Nanobody swaps against a bacterial ferric uptake regulation protein

The binder, a nanobody, covers a mostly helical surface of the bacterial ferric uptake regulation protein. There a leucine, an alanine, a proline and two tyrosines lie among a glutamate, an aspartate and an arginine.

Target sequence: MKRAKKKIFADFIAQRGLKTTKQRDIILDSFLSSDRHLSIEDLYLKLRAKHPNIGYATVYRTLKLFAEAGLAREMQFGDGQTRYEHVGEGEHHDHLVCTRCGHIEEFENETIEKLQDEVANSRGFLIERHRLELYGLCSGCRK

Starting binder sequence: EVQLVESGGGVVQPGGSLRLSCVASRISIRNSIMAWYRQTPGNQRDWLATITRRGRTAYADSVKGRFTVSRDNAKNTVYLQMNSLRPEDTALYYCRDDKRDYWGQGTLVTVSS

All structures and outcomes here are computed rather than measured, with each change in binding reflecting how a structure prediction model rates that variant's interface. Residues are numbered sequentially along each chain, not by an antibody scheme. Every swap is made in the binder, on the best design so far, called the parent. CDR1, CDR2 and CDR3 are the binder's variable loops.

Q: In trial 1, what does K99Y in CDR3 do?

A: Predicted affinity is far lower. The parent's K99 rests against target Y56, but with tyrosine there the binder cannot be placed reliably. A rigid ring may fit poorly where a flexible, positive chain sat, though there are no new contacts to confirm this.

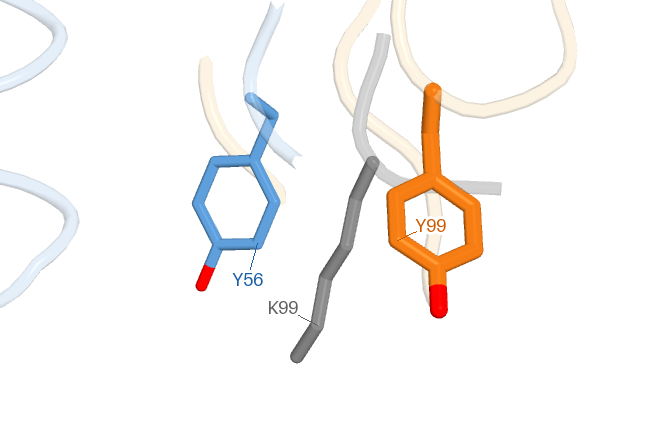
K99Y beside target Y56, with the old side chain gray, the new one orange and target residues blue. Dashes in these pictures mark polar contacts in a single prediction; a bond that most other predictions lack is treated as absent in the text.

Q: Trial 2 combines T52L, R53S and R54G in CDR2 with K99R. How does it fare?

A: It comes out far behind in the prediction. In the parent, T52 lies against target E41 and L45, R53 holds E41 by a salt bridge and a backbone hydrogen bond, and R54 only grazes the target. The variant has no dependable docked position. Losing the charge pair could contribute, but the four swaps cannot be separated.

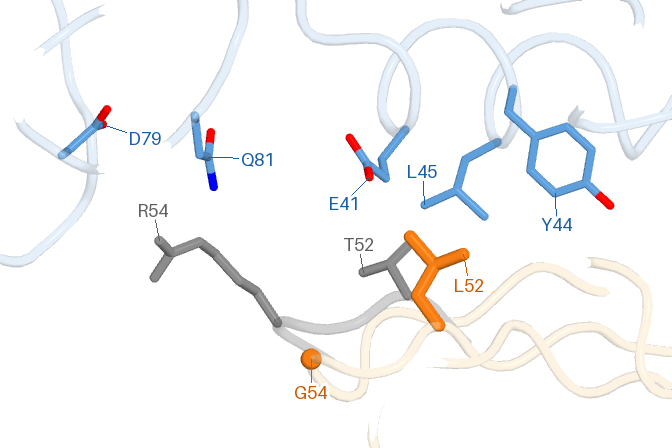
T52L and R54G with target E41, Y44, L45, D79 and Q81.

Q: What happens in trial 3, with T52I alone?

A: Predicted affinity increases, and T52I is carried forward. Isoleucine meets the same target residues as threonine, E41 and L45. It keeps the branched shape while replacing the hydroxyl with a larger nonpolar group, which plausibly suits the leucine. Binder K99 also gains a salt bridge to target E41.

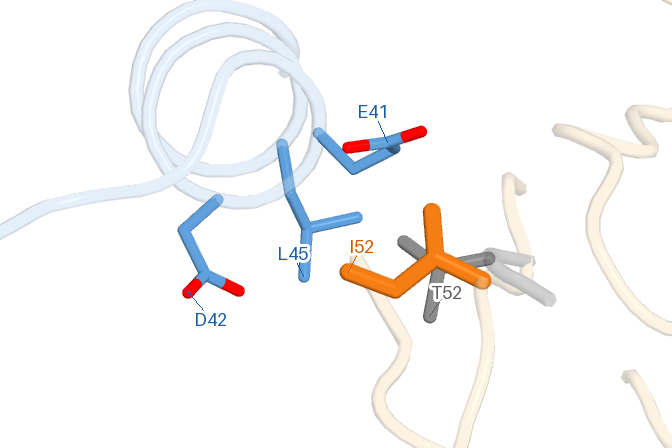
T52I with target E41, D42 and L45.

Q: Trial 4 puts S28D into CDR1. What follows?

A: Predicted affinity is about the same, and the parent stays. Neither serine nor aspartate keeps a steady contact with the target. Elsewhere, binder R54 gains a hydrogen bond to target Q81, while binder K99 loses its salt bridge to E41.

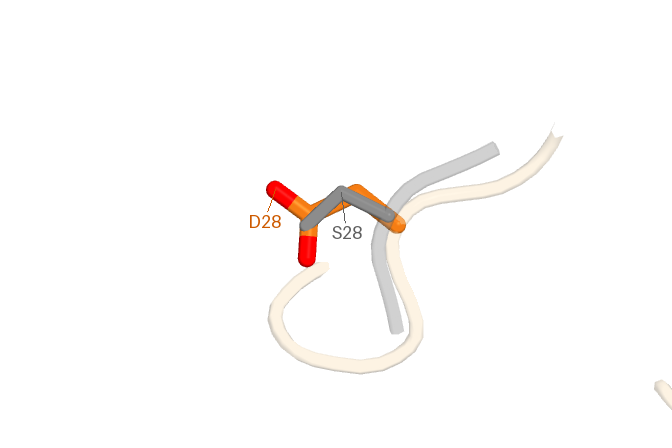
S28D, with no target residue near enough to draw.

Q: How do I52K, A58Y, D98V and K99R, spread over CDR2 and CDR3, perform in trial 5?

A: Together they are predicted to impair binding severely, and no convincing complex emerges. The parent's I52 and A58 both sit against target L45, where added charge or bulk may be unwelcome. Its D98 forms a hydrogen bond with target Y44 and a salt bridge with target R48, and valine's side chain can make neither. Any of these changes could contribute.

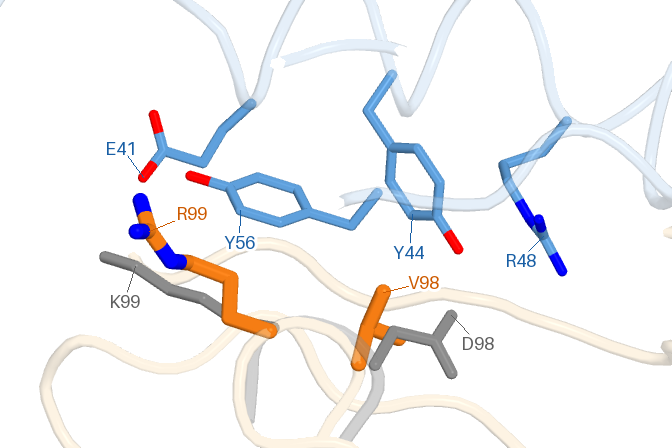
K99R and D98V, overlaid on the parent's pose, with target E41, Y44, R48 and Y56.

Q: Trial 6 changes all three loops with I33L, R54S, T57W and D98A. What is the result?

A: Predicted affinity decreases sharply. Binder A98 only brushes target Y44 and Y56, giving up aspartate's bonds to Y44 and R48. Binder S54 loses the salt bridge that R54 makes to target D79 in this parent. At target E41, binder K99 loses its salt bridge and R53 regains a backbone hydrogen bond. Binder L33 keeps the same partners as I33, and W57 stays at the margin. The lost bonds look costly, but no swap is isolated here.

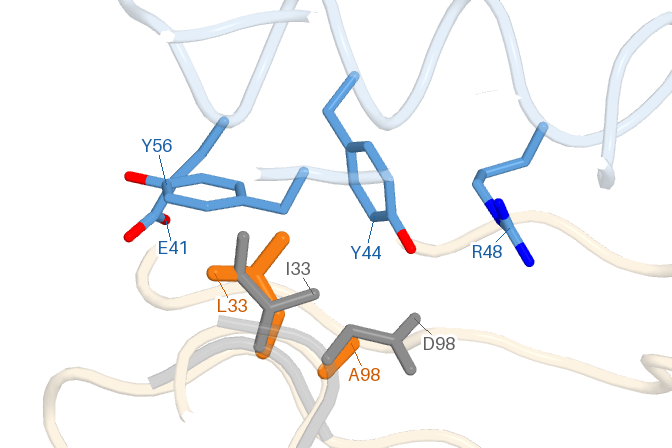
I33L and D98A with target E41, Y44, R48 and Y56.

Q: What does I33L in CDR1 do by itself in trial 7?

A: It is predicted to be very harmful. Leucine lies against target E41, Y44 and Y56 just as isoleucine does, so the contacts do not explain the drop. The two isomers branch at different carbons, which suggests that this spot is sensitive to exact shape. This swap may also account for much of the loss in trial 6.

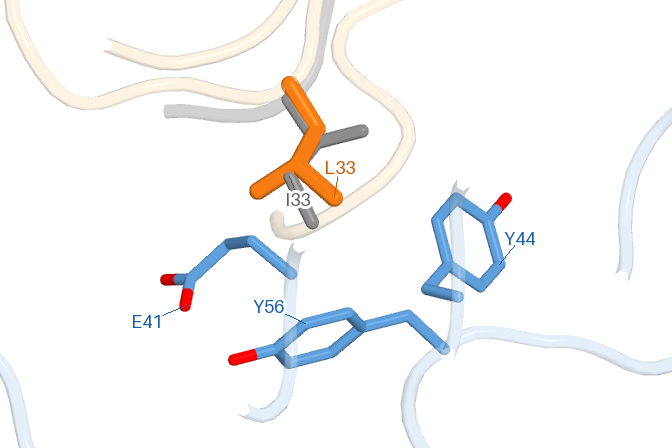
I33L with target E41, Y44 and Y56.

Q: Trial 8 makes the CDR2 swap T57M. How does it compare with the parent?

A: The two come out about level in the prediction, and the swap is not kept. Threonine and methionine both merely skim target L45, so the longer nonpolar chain appears to find nothing more to hold.

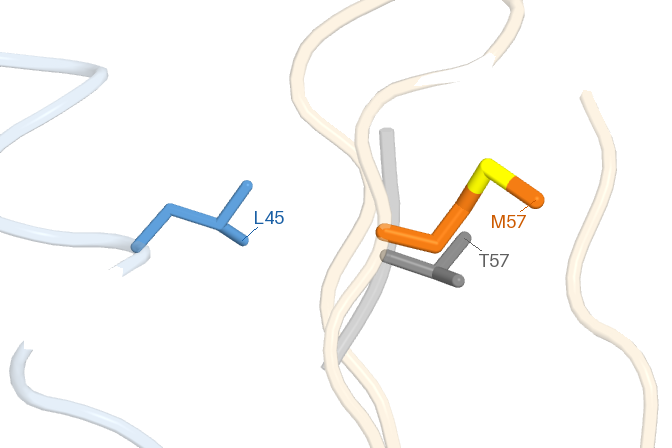
T57M with target L45.

Q: What is the effect of R53L, also in CDR2, in trial 9?

A: It is predicted to be harmless but brings no gain, so R53 stays. In this parent the arginine leans on target Q81 instead of pairing with E41 as it does in the starting design. Leucine hardly reaches Q81, which suggests that this contact contributes little.

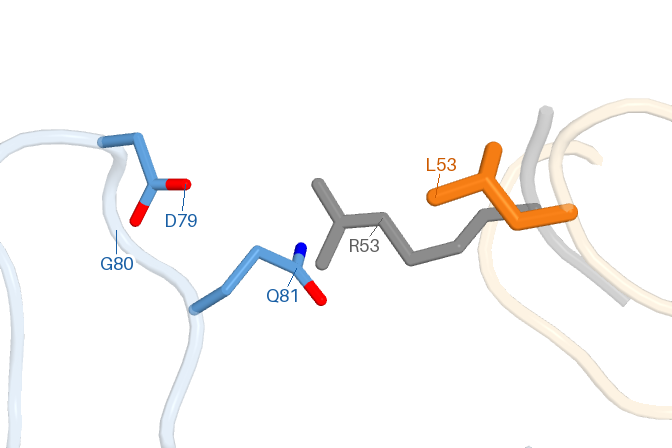
R53L with target D79, G80 and Q81.

Q: Trial 10 joins N31H in CDR1 to I52T, R53Y and R56Y in CDR2. Where does that leave the design?

A: Predicted affinity is much lower, and the binder's placement becomes uncertain. I52T undoes the earlier gain beside target L45, and R56Y removes the positive charge that pairs with target D42. Both are plausible causes. The parent's N31 only grazes target E41 and its R53 rests on Q81, but new rings at those positions could also interfere.

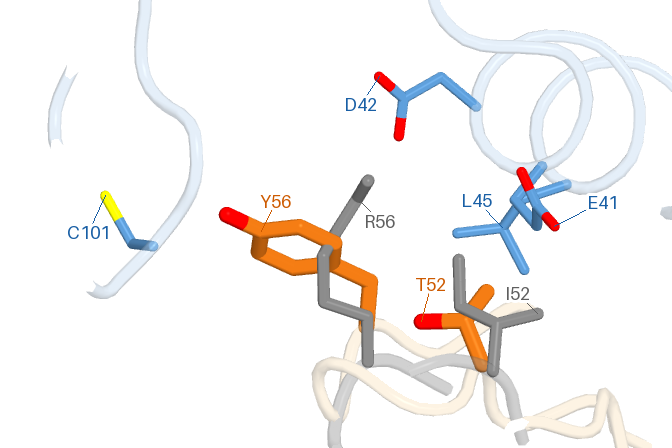
R56Y and I52T with target E41, D42, L45 and C101.

Q: What comes of I33P, Y59W, D98N and K99R in trial 11?

A: The variant falls far behind in the prediction, with no trustworthy bound arrangement. Proline may distort the backbone where binder I33 meets the target's tyrosines, and asparagine removes the charge facing target R48. The parent's Y59 scarcely meets target A49, while its K99 contacts E41 and Y56. The share of each swap is unknown.

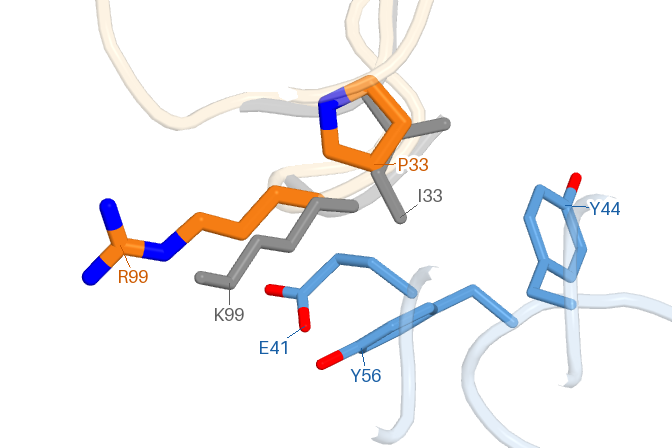
K99R and I33P, overlaid on the parent's pose, with target E41, Y44 and Y56.

Q: Trial 12 brings S28D and I29V in CDR1 together with R53T and R54S in CDR2. How does it fare?

A: It comes out ahead in the prediction, and all four swaps pass into the new parent. Where R53 rested on target Q81, T53 sits against target E41 and hydrogen bonds to it through both backbone and side chain. A short hydroxyl side chain is a natural partner for a carboxylate.

Binder S54 only brushes E41. It gives up arginine's salt bridge to target D79 and its contact with C101, but also removes a positive charge close to target R83. Binder K99 loses its salt bridge to E41, and positions 28 and 29 have no steady target contact before or after. The new bonds and the relief of repulsion may explain the gain, though neither is tested alone.

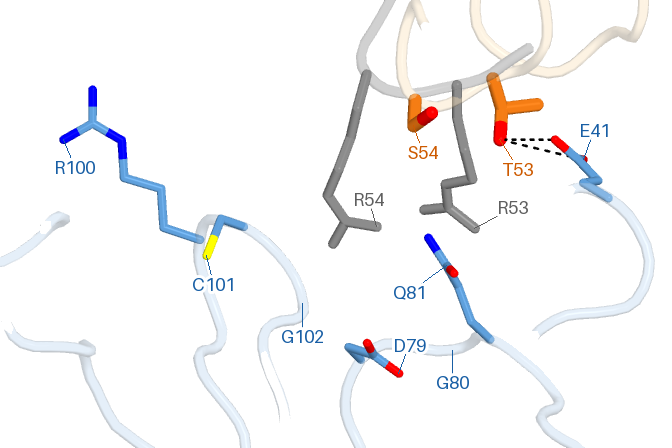
R54S and R53T with target E41, D79, G80, Q81, R100, C101 and G102.

Q: In trial 13, what does D98N in CDR3 do alone?

A: Predicted affinity decreases steeply. Asparagine is about the size of aspartate and keeps the hydrogen bond to target Y44, but it loses the salt bridge to target R48 and the close packing against Y44. Hydrogen bonding alone seems insufficient here, and the negative charge probably matters.

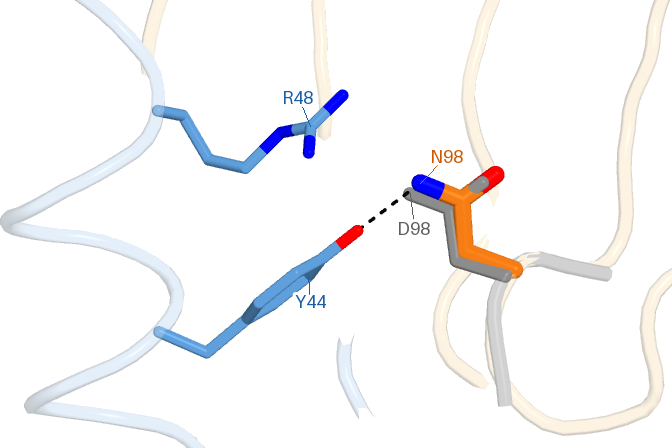
D98N with target Y44 and R48.

Q: Trial 14 introduces I52E, T57P, A58G and D98G. What happens?

A: The set is predicted to be strongly harmful, and the binder finds no reliable seat. Glutamate at binder position 52 would put a negative charge beside target E41 and the nonpolar L45. The glycines remove A58's methyl group from L45 and D98's carboxylate from Y44 and R48, while proline may bend CDR2. Each is a possible cause.

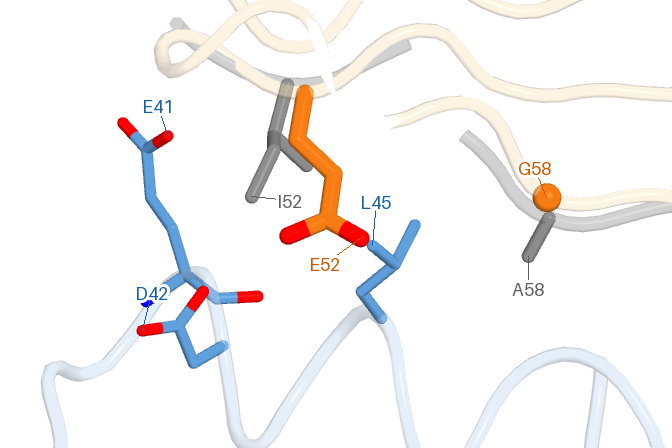
I52E and A58G, overlaid on the parent's pose, with target E41, D42 and L45.

Q: How does Y59R in CDR2 perform in trial 15?

A: Predicted affinity is essentially unchanged, and the parent keeps Y59. Tyrosine makes only glancing contact with target A49, and arginine has no lasting target contact, as expected for a position at the rim of the interface.

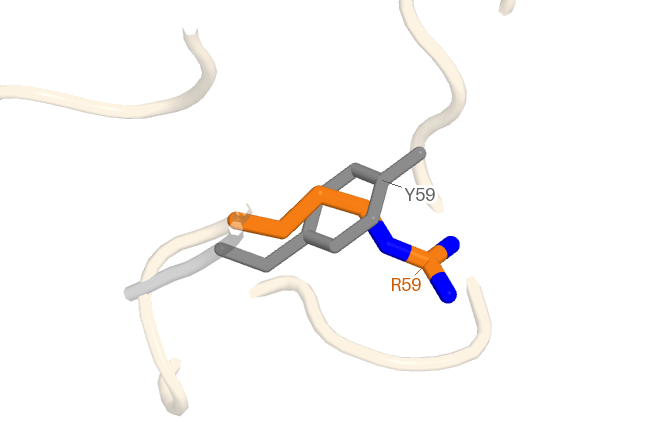
Y59R, with no target residue near enough to draw.

Q: Trial 16 pairs I33H in CDR1 with T50N, T57D and A58F in CDR2. What is the outcome?

A: These swaps are predicted to impair binding greatly, leaving no clear pose to inspect. Histidine puts a polar ring where binder I33 fits against target E41, Y44 and Y56. The parent's T50 and A58 press on target L45, with T57 at its edge, so more polarity or bulk around that leucine may also fit badly.

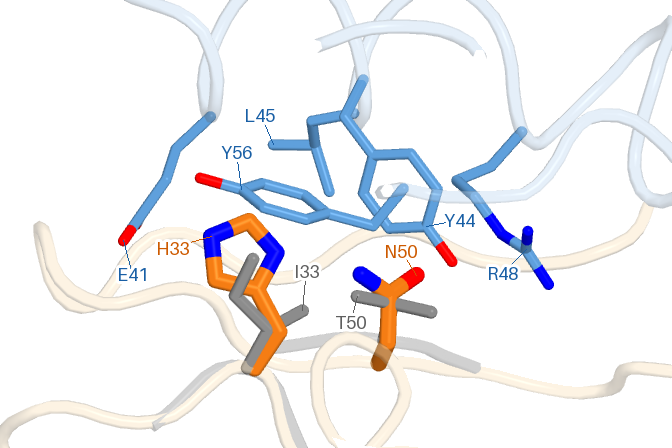
I33H and T50N, overlaid on the parent's pose, with target E41, Y44, L45, R48 and Y56.

Q: What do I33L, I52L, T53Y and D98E do in trial 17?

A: Predicted affinity is far lower, and the complex cannot be modelled with confidence. Both leucines alter the branching beside target E41, tyrosine displaces the small hydroxyl side chain bonded to E41, and glutamate lengthens the acid facing target R48. I33L is very harmful to predicted binding on an earlier parent, so this result says little about the other three individually.

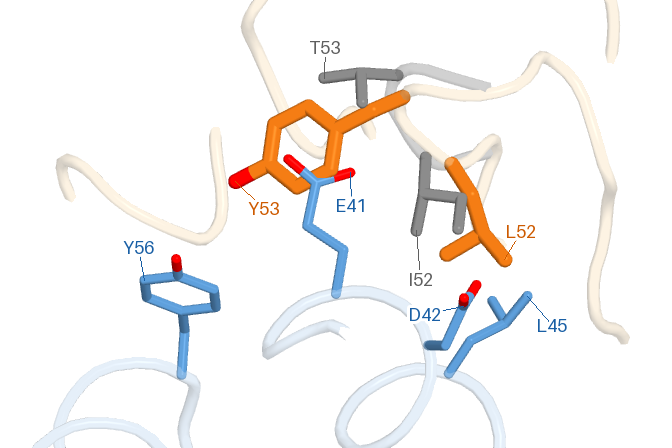
T53Y and I52L, overlaid on the parent's pose, with target E41, D42, L45 and Y56.

The best design overall is the one from trial 12, carrying S28D, I29V, T52I, R53T and R54S. Its predicted affinity is far higher than that of the starting binder, and its interface is modelled with moderate confidence.

Final binder sequence: EVQLVESGGGVVQPGGSLRLSCVASRIDVRNSIMAWYRQTPGNQRDWLATIITSGRTAYADSVKGRFTVSRDNAKNTVYLQMNSLRPEDTALYYCRDDKRDYWGQGTLVTVSS

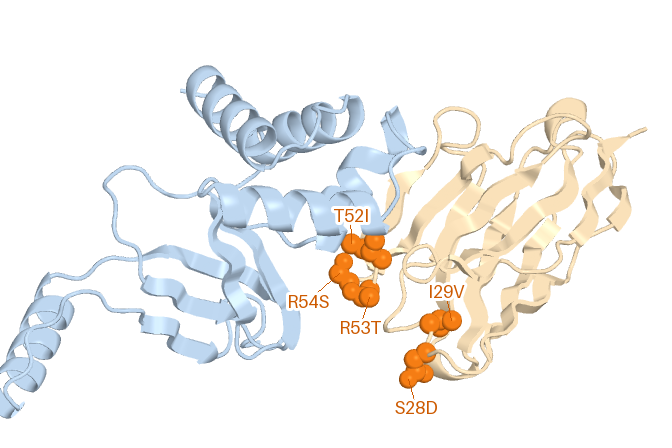
The whole final complex, with the target pale blue, the binder pale orange and side chains that differ from the start as orange spheres.

The predictions favor a binder that fits closely around target L45, Y44 and Y56 while giving the nearby charges polar partners. The single swaps offer the clearest guidance: isoleucine at binder position 33 against E41 and the tyrosines, isoleucine at 52 against E41 and L45, aspartate at 98 facing Y44 and R48, and lysine over tyrosine at 99 beside Y56. Small polar residues at 53 and 54, with T53 bonded to target E41, are favored as part of a group.

The modelled interface also rests on binder T50 and A58 against target L45, and on binder R56 paired with target D42, though these are changed only in combinations. In the framework, Y37 hydrogen bonds to target R48 and W47 covers R48, A49 and P52, and neither is varied. Binder positions 28, 57 and 59 tolerate the single swaps tried. The predictions argue against leucine at 33, a neutral residue at 98 and tyrosine at 99, and they suggest caution about replacing several of the central contacts at once.